# Mutating a nanobody against a streptococcal MarR-type protein

The target is an HTH marR-type domain-containing protein from Streptococcus.

Target sequence: MFEEWLAMHQKHEQIKMKLENFFLKQGVNLNTYTVCYILKDQPNLELRVTELSQKLGLSTSATSRLATKMEAETGFVRREICEEDNRALYIVLTAEGKQFLEEGELKVHELLAHQDL

Starting nanobody, numbered sequentially along the chain: QVQLQESGGGLVQAGGSLRLSCAASERSSSINIMGWFRQAPGREREFLAQIALNVGAAYYAESVKDRTTISRDNAKNTVYLEMNNLNADDTGIYFCAAGRVGLFGTGTGFAYWGQGTQVTVSS

Folding the sequences together gives this model.
Amino acid sequence: MFEEWLAMHQKHEQIKMKLENFFLKQGVNLNTYTVCYILKDQPNLELRVTELSQKLGLSTSATSRLATKMEAETGFVRREICEEDNRALYIVLTAEGKQFLEEGELKVHELLAHQDL
Amino acid sequence: QVQLQESGGGLVQAGGSLRLSCAASERSSSINIMGWFRQAPGREREFLAQIALNVGAAYYAESVKDRTTISRDNAKNTVYLEMNNLNADDTGIYFCAAGRVGLFGTGTGFAYWGQGTQVTVSS
């Protein structure tokens, strides 16, 4: 029913705003944390940009721009061309990105634990 | 070359307030987070607060958030720390720090540090 969808949508937007405000205090955004979070569980801490875009729900071009900005501004990822994989662009989690996740993990958990998920 | 200069330290009575300033010598693309730490005698350095300069969003240590305010004046490249209801445990050297991103108060992301300013709370 549309009313049930609307309730779910409103809940999603409320939680998203809380997460965005939380990360803004660190000088980053939710997508920065999300990229790092996805990569931490991948073999070699990396994904093709096309695979990452599917997991983020963004276009490949938007994902590439996000990764470029993250590399330049935070150093939490690096971009890598793999010659063996038809020159595919890979996004690789750095040690700095891992530390960012580790420092934020408990705080993000606490923030989400107060939500009705 | 970014240099940070703290001011506003000194002697304060218990129950009183402190107001500290930290001026950065220049704008830099390597600075978006400025914050405050303190070190009491015989203790490790403690995070107090930080602010994201581009948006004004503040982040506080739990232990002091009910009595502490951090703010910015980007035109002056300056951040301010105000803390109320001081007690003897607030005595120490207060440091300003700056970096591009914050790591939740750990200090790891801060490349620039001030010399510190002494705050002494009389009981």
């Amino acid at each position: 029913m549309f009313e049930e969808w609307l309730a779910m949508h409103q809940k999603h937007e409320q939680i998203k705003m809380k997460l965005e405000n939380f990360f803004l205090k660190q000088g980053v955004n939710l997508n920065t944390y999300t990229v790092c979070y996805i990569l931490k569980d991948q073999p070699n801490l990396e994904l093709r940009v096309t695979e990452l875009s599917q997991k983020l729900g963004l276009s490949t071009s938007a994902t590439s721009r996000l990764a470029t900005k993250m590399e330049a501004e935070t150093g939490f990822v690096r971009r890598e061309i793999c010659e063996e994989d038809n020159r595919a662009l890979y996004i690789v989690l750095t040690a700095e990105g891992k530390q960012f996740l580790e420092e934020g993990e408990l705080k993000v958990h606490e923030l989400l634990a107060h939500q009705d998920l | 070359q970014v240099q940070l200069q703290e001011s506003g330290g000194g002697l304060v009575q218990a129950g009183g307030s402190l107001r500290l300033s930290c001026a950065a010598s220049e704008r830099s693309s390597s600075i978006n987070i400025m914050g405050w730490f303190r070190q009491a005698p015989g203790r490790e350095r403690e995070f107090l607060a930080q602010i994201a300069l581009n948006v004004g969003a503040a982040y506080y240590a739990e232990s002091v958030k009910d009595r502490t305010t951090i703010s910015r004046d980007n035109a002056k490249n300056t951040v301010y720390l105000e803390m109320n209801n001081l007690n003897a445990d607030d005595t120490g050297i207060y440091f300003c720090a700056a970096g591009r991103v914050g790591l939740f108060g750990t200090g790891t992301g801060f490349a620039y540090w001030g010399q510190g300013t002494q705050v002494t709370v009389s009981s």

All structures and outcomes here are computed predictions, and no binding has been measured.

## Trial 1: I33H and G102Y

The starting nanobody is the first parent. Its I33, in CDR1, rests against target Q26, while G102, in CDR3, forms a backbone-to-backbone hydrogen bond with the same residue. With both mutations, predicted affinity falls sharply. No reliable pose emerges. A tyrosine may crowd the closely paired backbones, but the histidine could also be responsible.

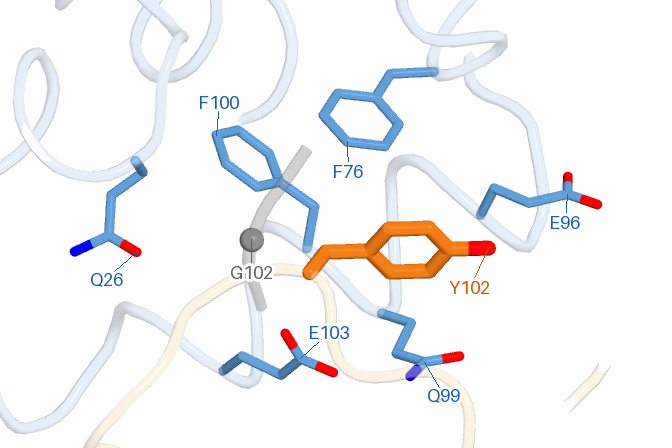
G102Y near target Q26, F100 and E103, with the old side chain gray, the new one orange and target residues blue. These views use one predicted model apiece and draw its polar contacts as dashes; some don't hold up in repeat predictions, and the text doesn't count them.

## Trial 2: N32E and Y59L

N32 in CDR1 grazes target G27, and Y59 in CDR2 lies against target K25 and K107. Computed binding goes down steeply, and the model cannot place the variant with confidence. The added charge and the lost aromatic ring are both possible causes.

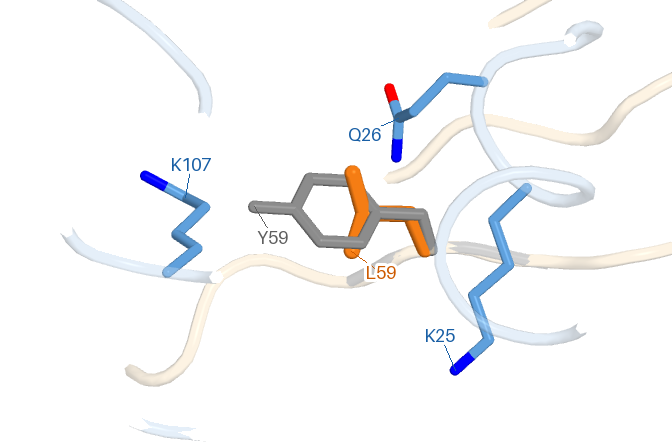
Y59L, laid onto the parent's pose, beside target K25, Q26 and K107.

## Trial 3: A58V and Y59Q

A58 in CDR2 makes slight contact with target K25, one of the two lysines that Y59 touches. The modelled interaction gets much weaker, leaving no trustworthy pose. Glutamine may be a poor substitute for a flat ring against lysine's hydrocarbon stem, although valine's part is unknown.

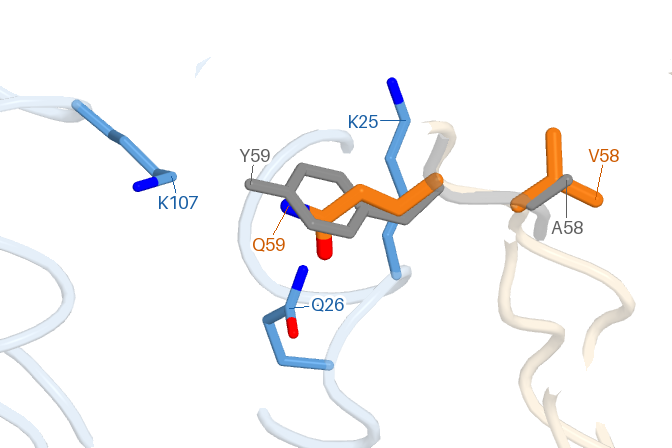
Y59Q and A58V, laid onto the parent's pose, near target K25, Q26 and K107.

## Trial 4: R100H

R100 in CDR3 leans on target E73 and hydrogen-bonds to its backbone. This mutation alone brings a large decrease in predicted affinity. The pose is uncertain, but histidine, shorter and mostly neutral, probably lacks arginine's reach and its attraction to this acidic patch.

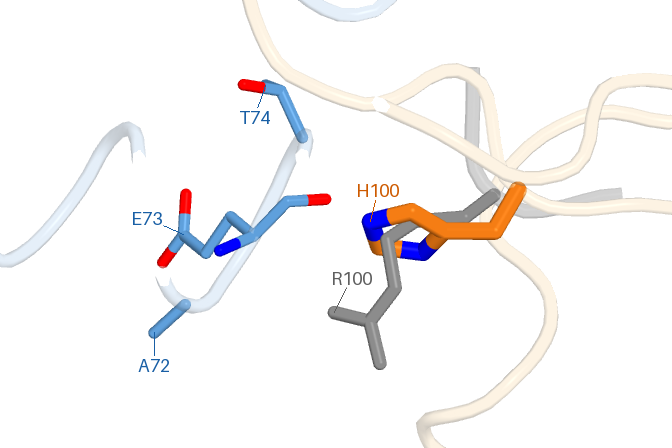
R100H, laid onto the parent's pose, with target A72, E73 and T74.

## Trial 5: Y59W and T108Y

Both mutations enlarge a side chain: Y59 lies against target K25 and K107, and T108 in CDR3 brushes target Q99. Predicted affinity falls a long way. No dependable complex results, so crowding at either site is only a guess.

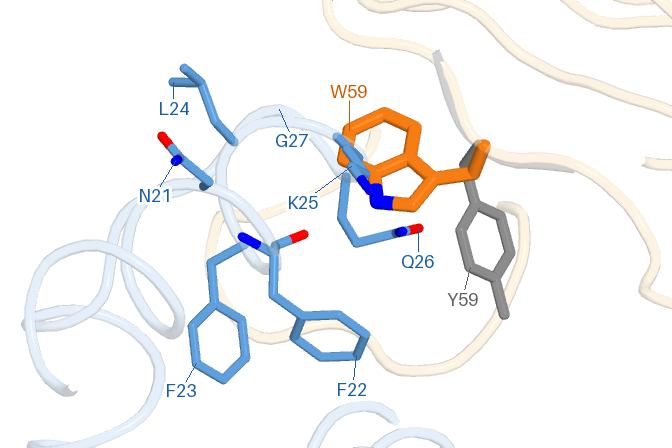
Y59W, laid onto the parent's pose, beside target residues N21 to G27.

## Trial 6: I33N

This mutation puts a polar amide where I33 presses against target Q26. Computed binding goes down markedly. N33 only skims target Q26 and G27. Elsewhere, binder T108 settles against target Q99, Y59 leaves target K107, and R100 loses its hydrogen bond to target E73. Isoleucine's branched hydrocarbon probably supports Q26 in a way asparagine cannot.

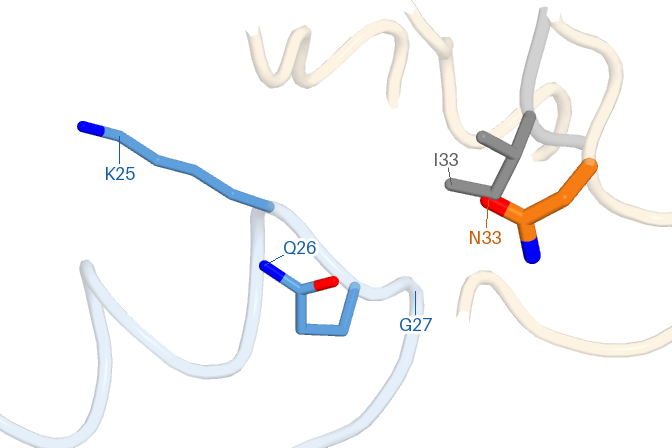
I33N with target K25, Q26 and G27.

## Trial 7: V101D and T106H

In CDR3, V101 nestles against target V28 and F76, and T106 touches target E103. The modelled interaction gets far weaker, with no reliable pose. Burying aspartate against hydrophobic residues is usually costly, though T106H may contribute too.

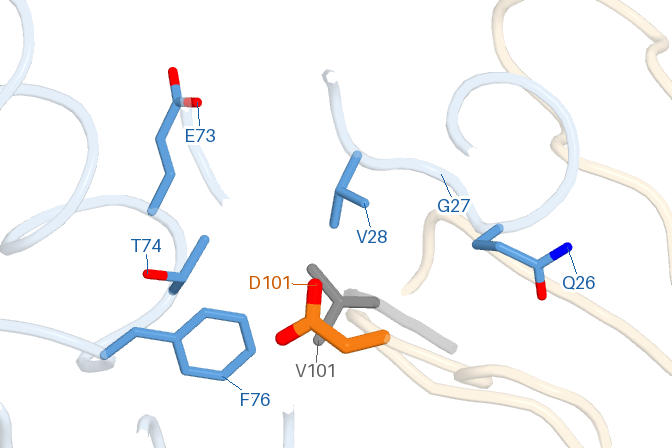
V101D among target V28, E73, T74 and F76.

## Trial 8: Q50H

Q50 in CDR2 makes two hydrogen bonds, to the backbone of target K25 and to target Q26. Predicted affinity decreases greatly, and the variant's placement is uncertain. A rigid imidazole likely cannot reproduce the geometry of glutamine's flexible amide.

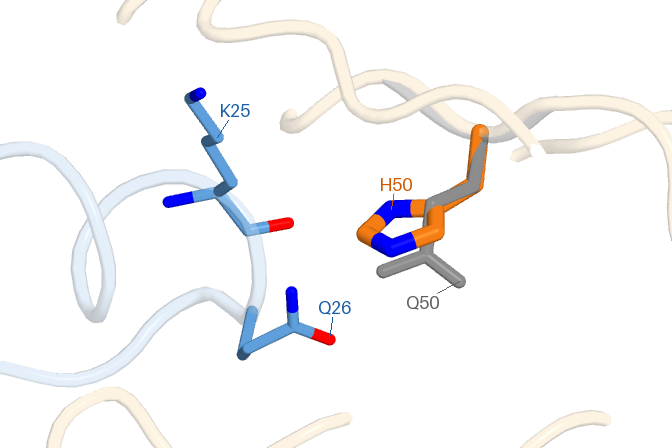
Q50H, laid onto the parent's pose, facing target K25 and Q26.

## Trial 9: A52Q

A52 in CDR2 has only a glancing contact with target L24. With glutamine there, computed binding goes down sharply. The model finds no convincing pose, which suggests that the space around the alanine is too small for a long side chain.

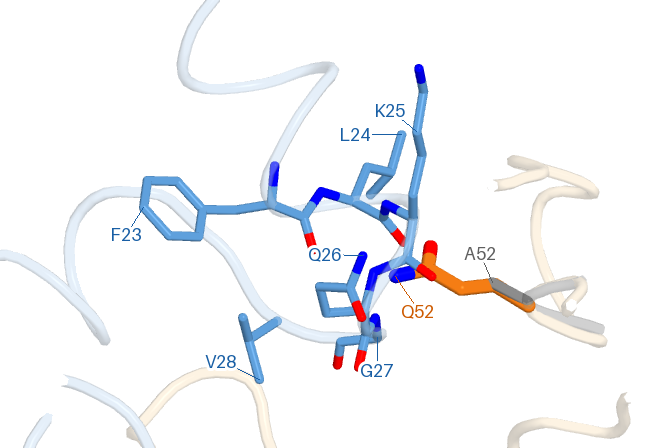
A52Q, laid onto the parent's pose, beside target residues F23 to V28.

## Trial 10: T108S

This mutation removes a methyl group from T108, which brushes target Q99. Predicted affinity rises. S108 hydrogen-bonds to Q99, perhaps because its hydroxyl can turn more freely. The gain comes even though binder Y59 leaves target K107 and R100 loses its hydrogen bond to target E73, so those two contacts appear dispensable. This variant becomes the parent.

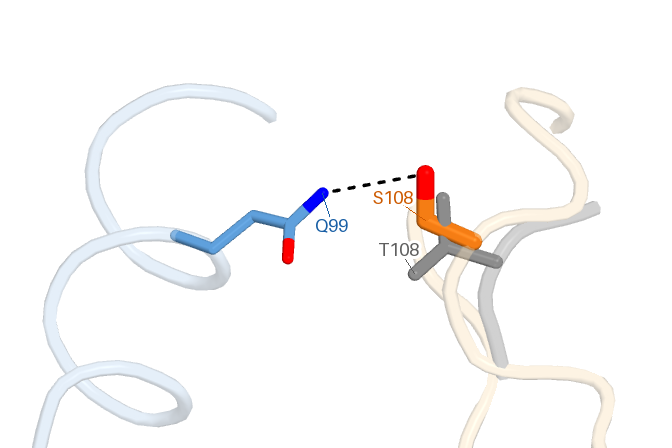
T108S next to target Q99.

## Trial 11: Y59A

In the new parent, Y59 rests on target K25. Trimming it to alanine makes the modelled interaction weaker. A59 still touches K25, but binder S108 loses its hydrogen bond to target Q99. The ring's broader surface may help hold the whole nanobody in position.

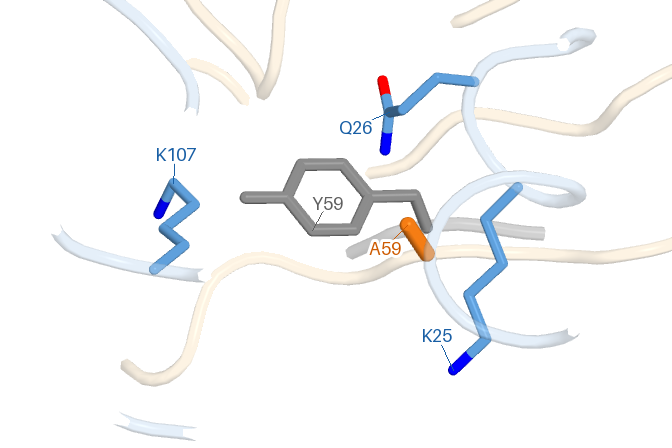
Y59A near target K25, Q26 and K107.

## Trial 12: Y59F and L103D

Y59 sits against target K25, and L103 in CDR3 against target Q99 and F100. Predicted affinity falls heavily, and no pose is credible. Aspartate would bring a negative charge beside target F100 and E103, a plausible penalty, but the loss of tyrosine's hydroxyl cannot be ruled out.

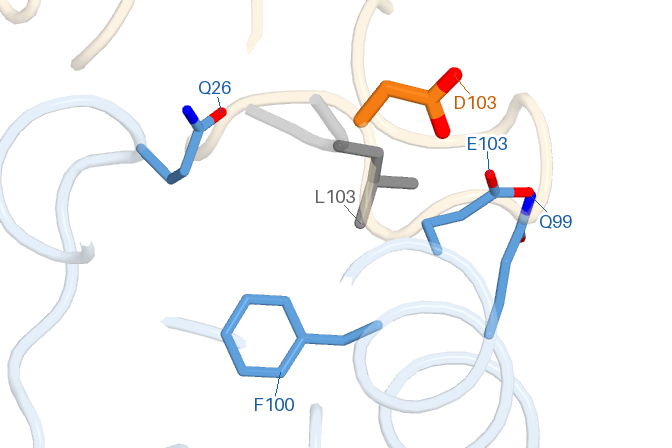
L103D, laid onto the parent's pose, with target Q26, Q99, F100 and E103.

## Trial 13: A52H and G102S

A52 lightly contacts target L24 and G27, while G102 pairs its backbone with that of target Q26. Computed binding goes down by a wide margin. The complex is not reliably placed. Both mutations add atoms where room may be scarce, and their effects cannot be separated.

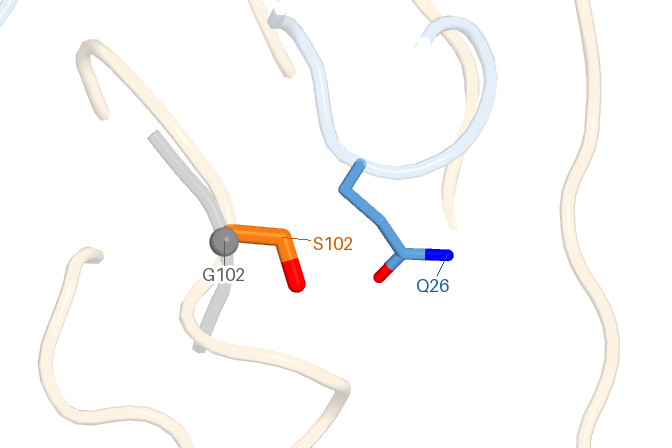
G102S beside target Q26.

## Trial 14: G102A and T106S

One mutation adds a methyl to G102, the backbone partner of target Q26, and the other removes one from T106, which touches target E103. The result is a large decrease in predicted affinity.

A102 keeps the hydrogen bond and also presses on Q26, whereas S106 nearly loses touch with E103. Binder R100 regains its bond to target E73, L103 reaches target E103, and V101 loses contact with target T74. These mixed changes do not explain so large a loss; strain in the loop is one possibility.

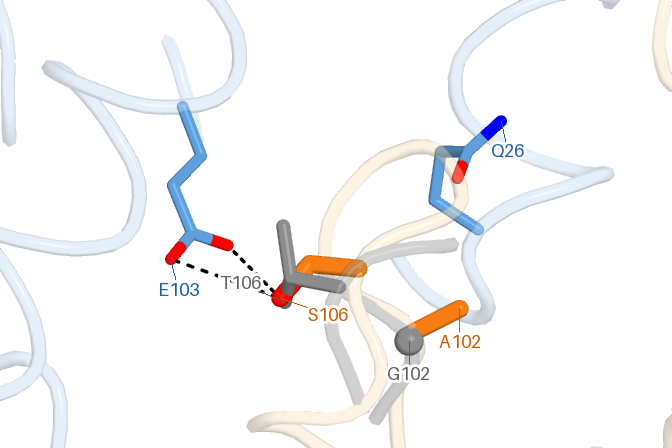
G102A and T106S with target Q26 and E103.

## Trial 15: Y59N

Asparagine replaces the ring that lies against target K25. The modelled interaction gets much weaker. N59 still touches K25, and binder T106 even gains a hydrogen bond to target E103, so the contacts do not account for the drop. Since alanine costs less here, a short polar amide may carry a penalty beyond the loss of the ring.

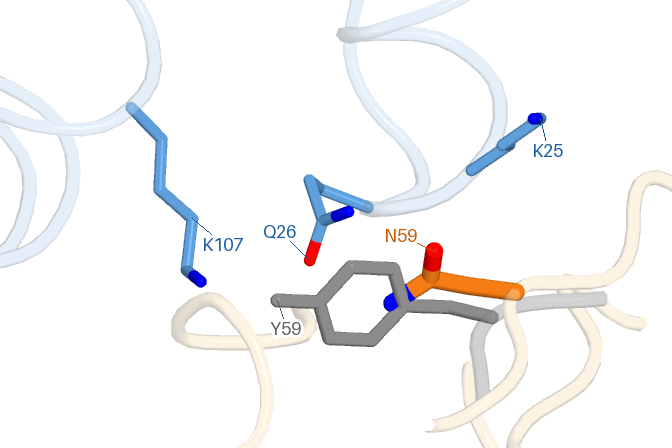
Y59N near target K25, Q26 and K107.

## Trial 16: A52P

Proline replaces A52, which grazes target L24 and G27. Predicted affinity falls steeply. P52 contacts target K25, while binder A57 comes away from target L24. Proline's constrained backbone and extra bulk may displace CDR2.

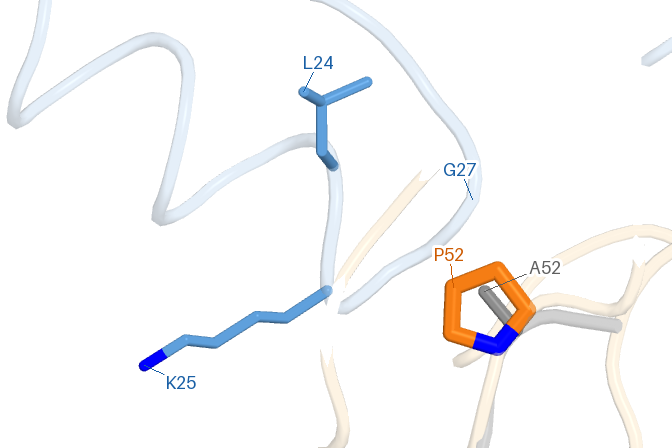
A52P with target L24, K25 and G27.

## Trial 17: A58T and L103H

A58 skims target K25, and L103 lies against target Q99 and F100. With both mutations, computed binding goes up.

T58 remains a marginal contact for K25. H103 keeps the contact with F100, gives up Q99, and both touches and hydrogen-bonds to target E103. Binder T106 also bonds to E103, and R100 gains contact with target T74. Histidine's polar ring seems suited to a site that is part aromatic and part acidic, but neither mutation is tested alone. Both pass into the new parent.

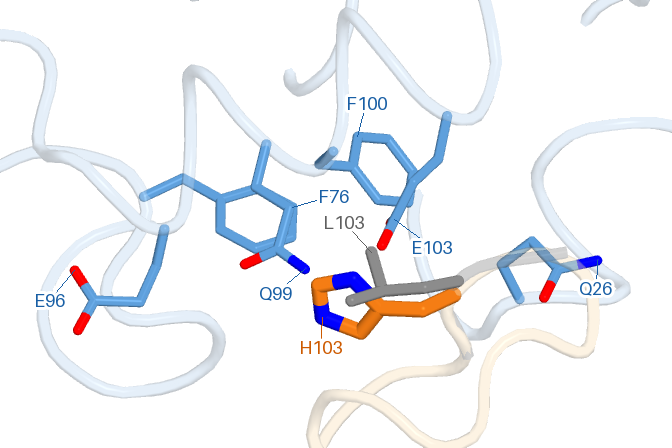
L103H among target Q26, Q99, F100 and E103.

## Trial 18: I33Y and R100N

I33 rests against target Q26. R100 now lies along target E73 and T74 and hydrogen-bonds to the backbone of target A72 and T74. Predicted affinity decreases drastically, without a reliable pose. Tyrosine may be too bulky, asparagine too short, or both.

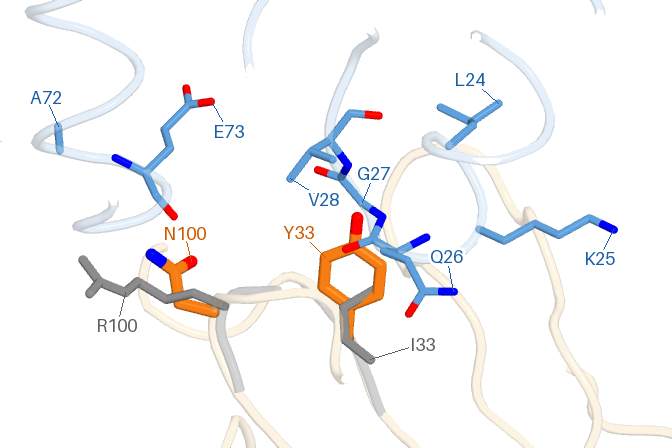
R100N and I33Y, laid onto the parent's pose, near target Q26, A72 and E73.

## The resulting design

The best design is the variant from trial 17, carrying A58T, L103H and T108S. Its predicted affinity is far higher than that of the starting nanobody, and its interface is modelled with confidence.

Final sequence: QVQLQESGGGLVQAGGSLRLSCAASERSSSINIMGWFRQAPGREREFLAQIALNVGATYYAESVKDRTTISRDNAKNTVYLEMNNLNADDTGIYFCAAGRVGHFGTGSGFAYWGQGTQVTVSS

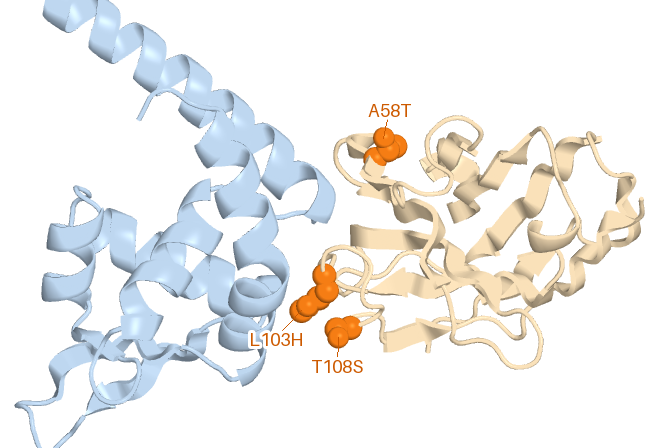
The final complex, with the target pale blue, the binder pale orange and the side chains that differ from the start as orange spheres.

## What the predictions favor against this target

Target Q26 is the hub of the interface. The predictions favor meeting it with hydrophobic I33, the amide of Q50 and the backbone of G102. Binder F104, never mutated, also hydrogen-bonds to Q26 through its backbone and contacts target F22, F100, E103, G104 and K107.

Around this hub, the preferred binder has nonpolar V55 and A57 against target L24, tyrosine at 59 against target K25, and hydrophobic V101 against target V28, T74 and F76. A long arginine at 100 reaches the backbone of target A72 and T74.

The predicted gains coincide with new hydrogen bonds from CDR3 to the helix bearing target Q99 and E103. Serine at 108 serves Q99, while histidine at 103 and threonine at 106 serve E103. The contribution of T58 is unresolved.

Single mutations argue against asparagine at binder position 33, histidine at 50 or 100, glutamine or proline in place of A52, and alanine or asparagine in place of Y59. Paired mutations suggest, less firmly, avoiding any side chain at 102 and negative charge at 101 or 103.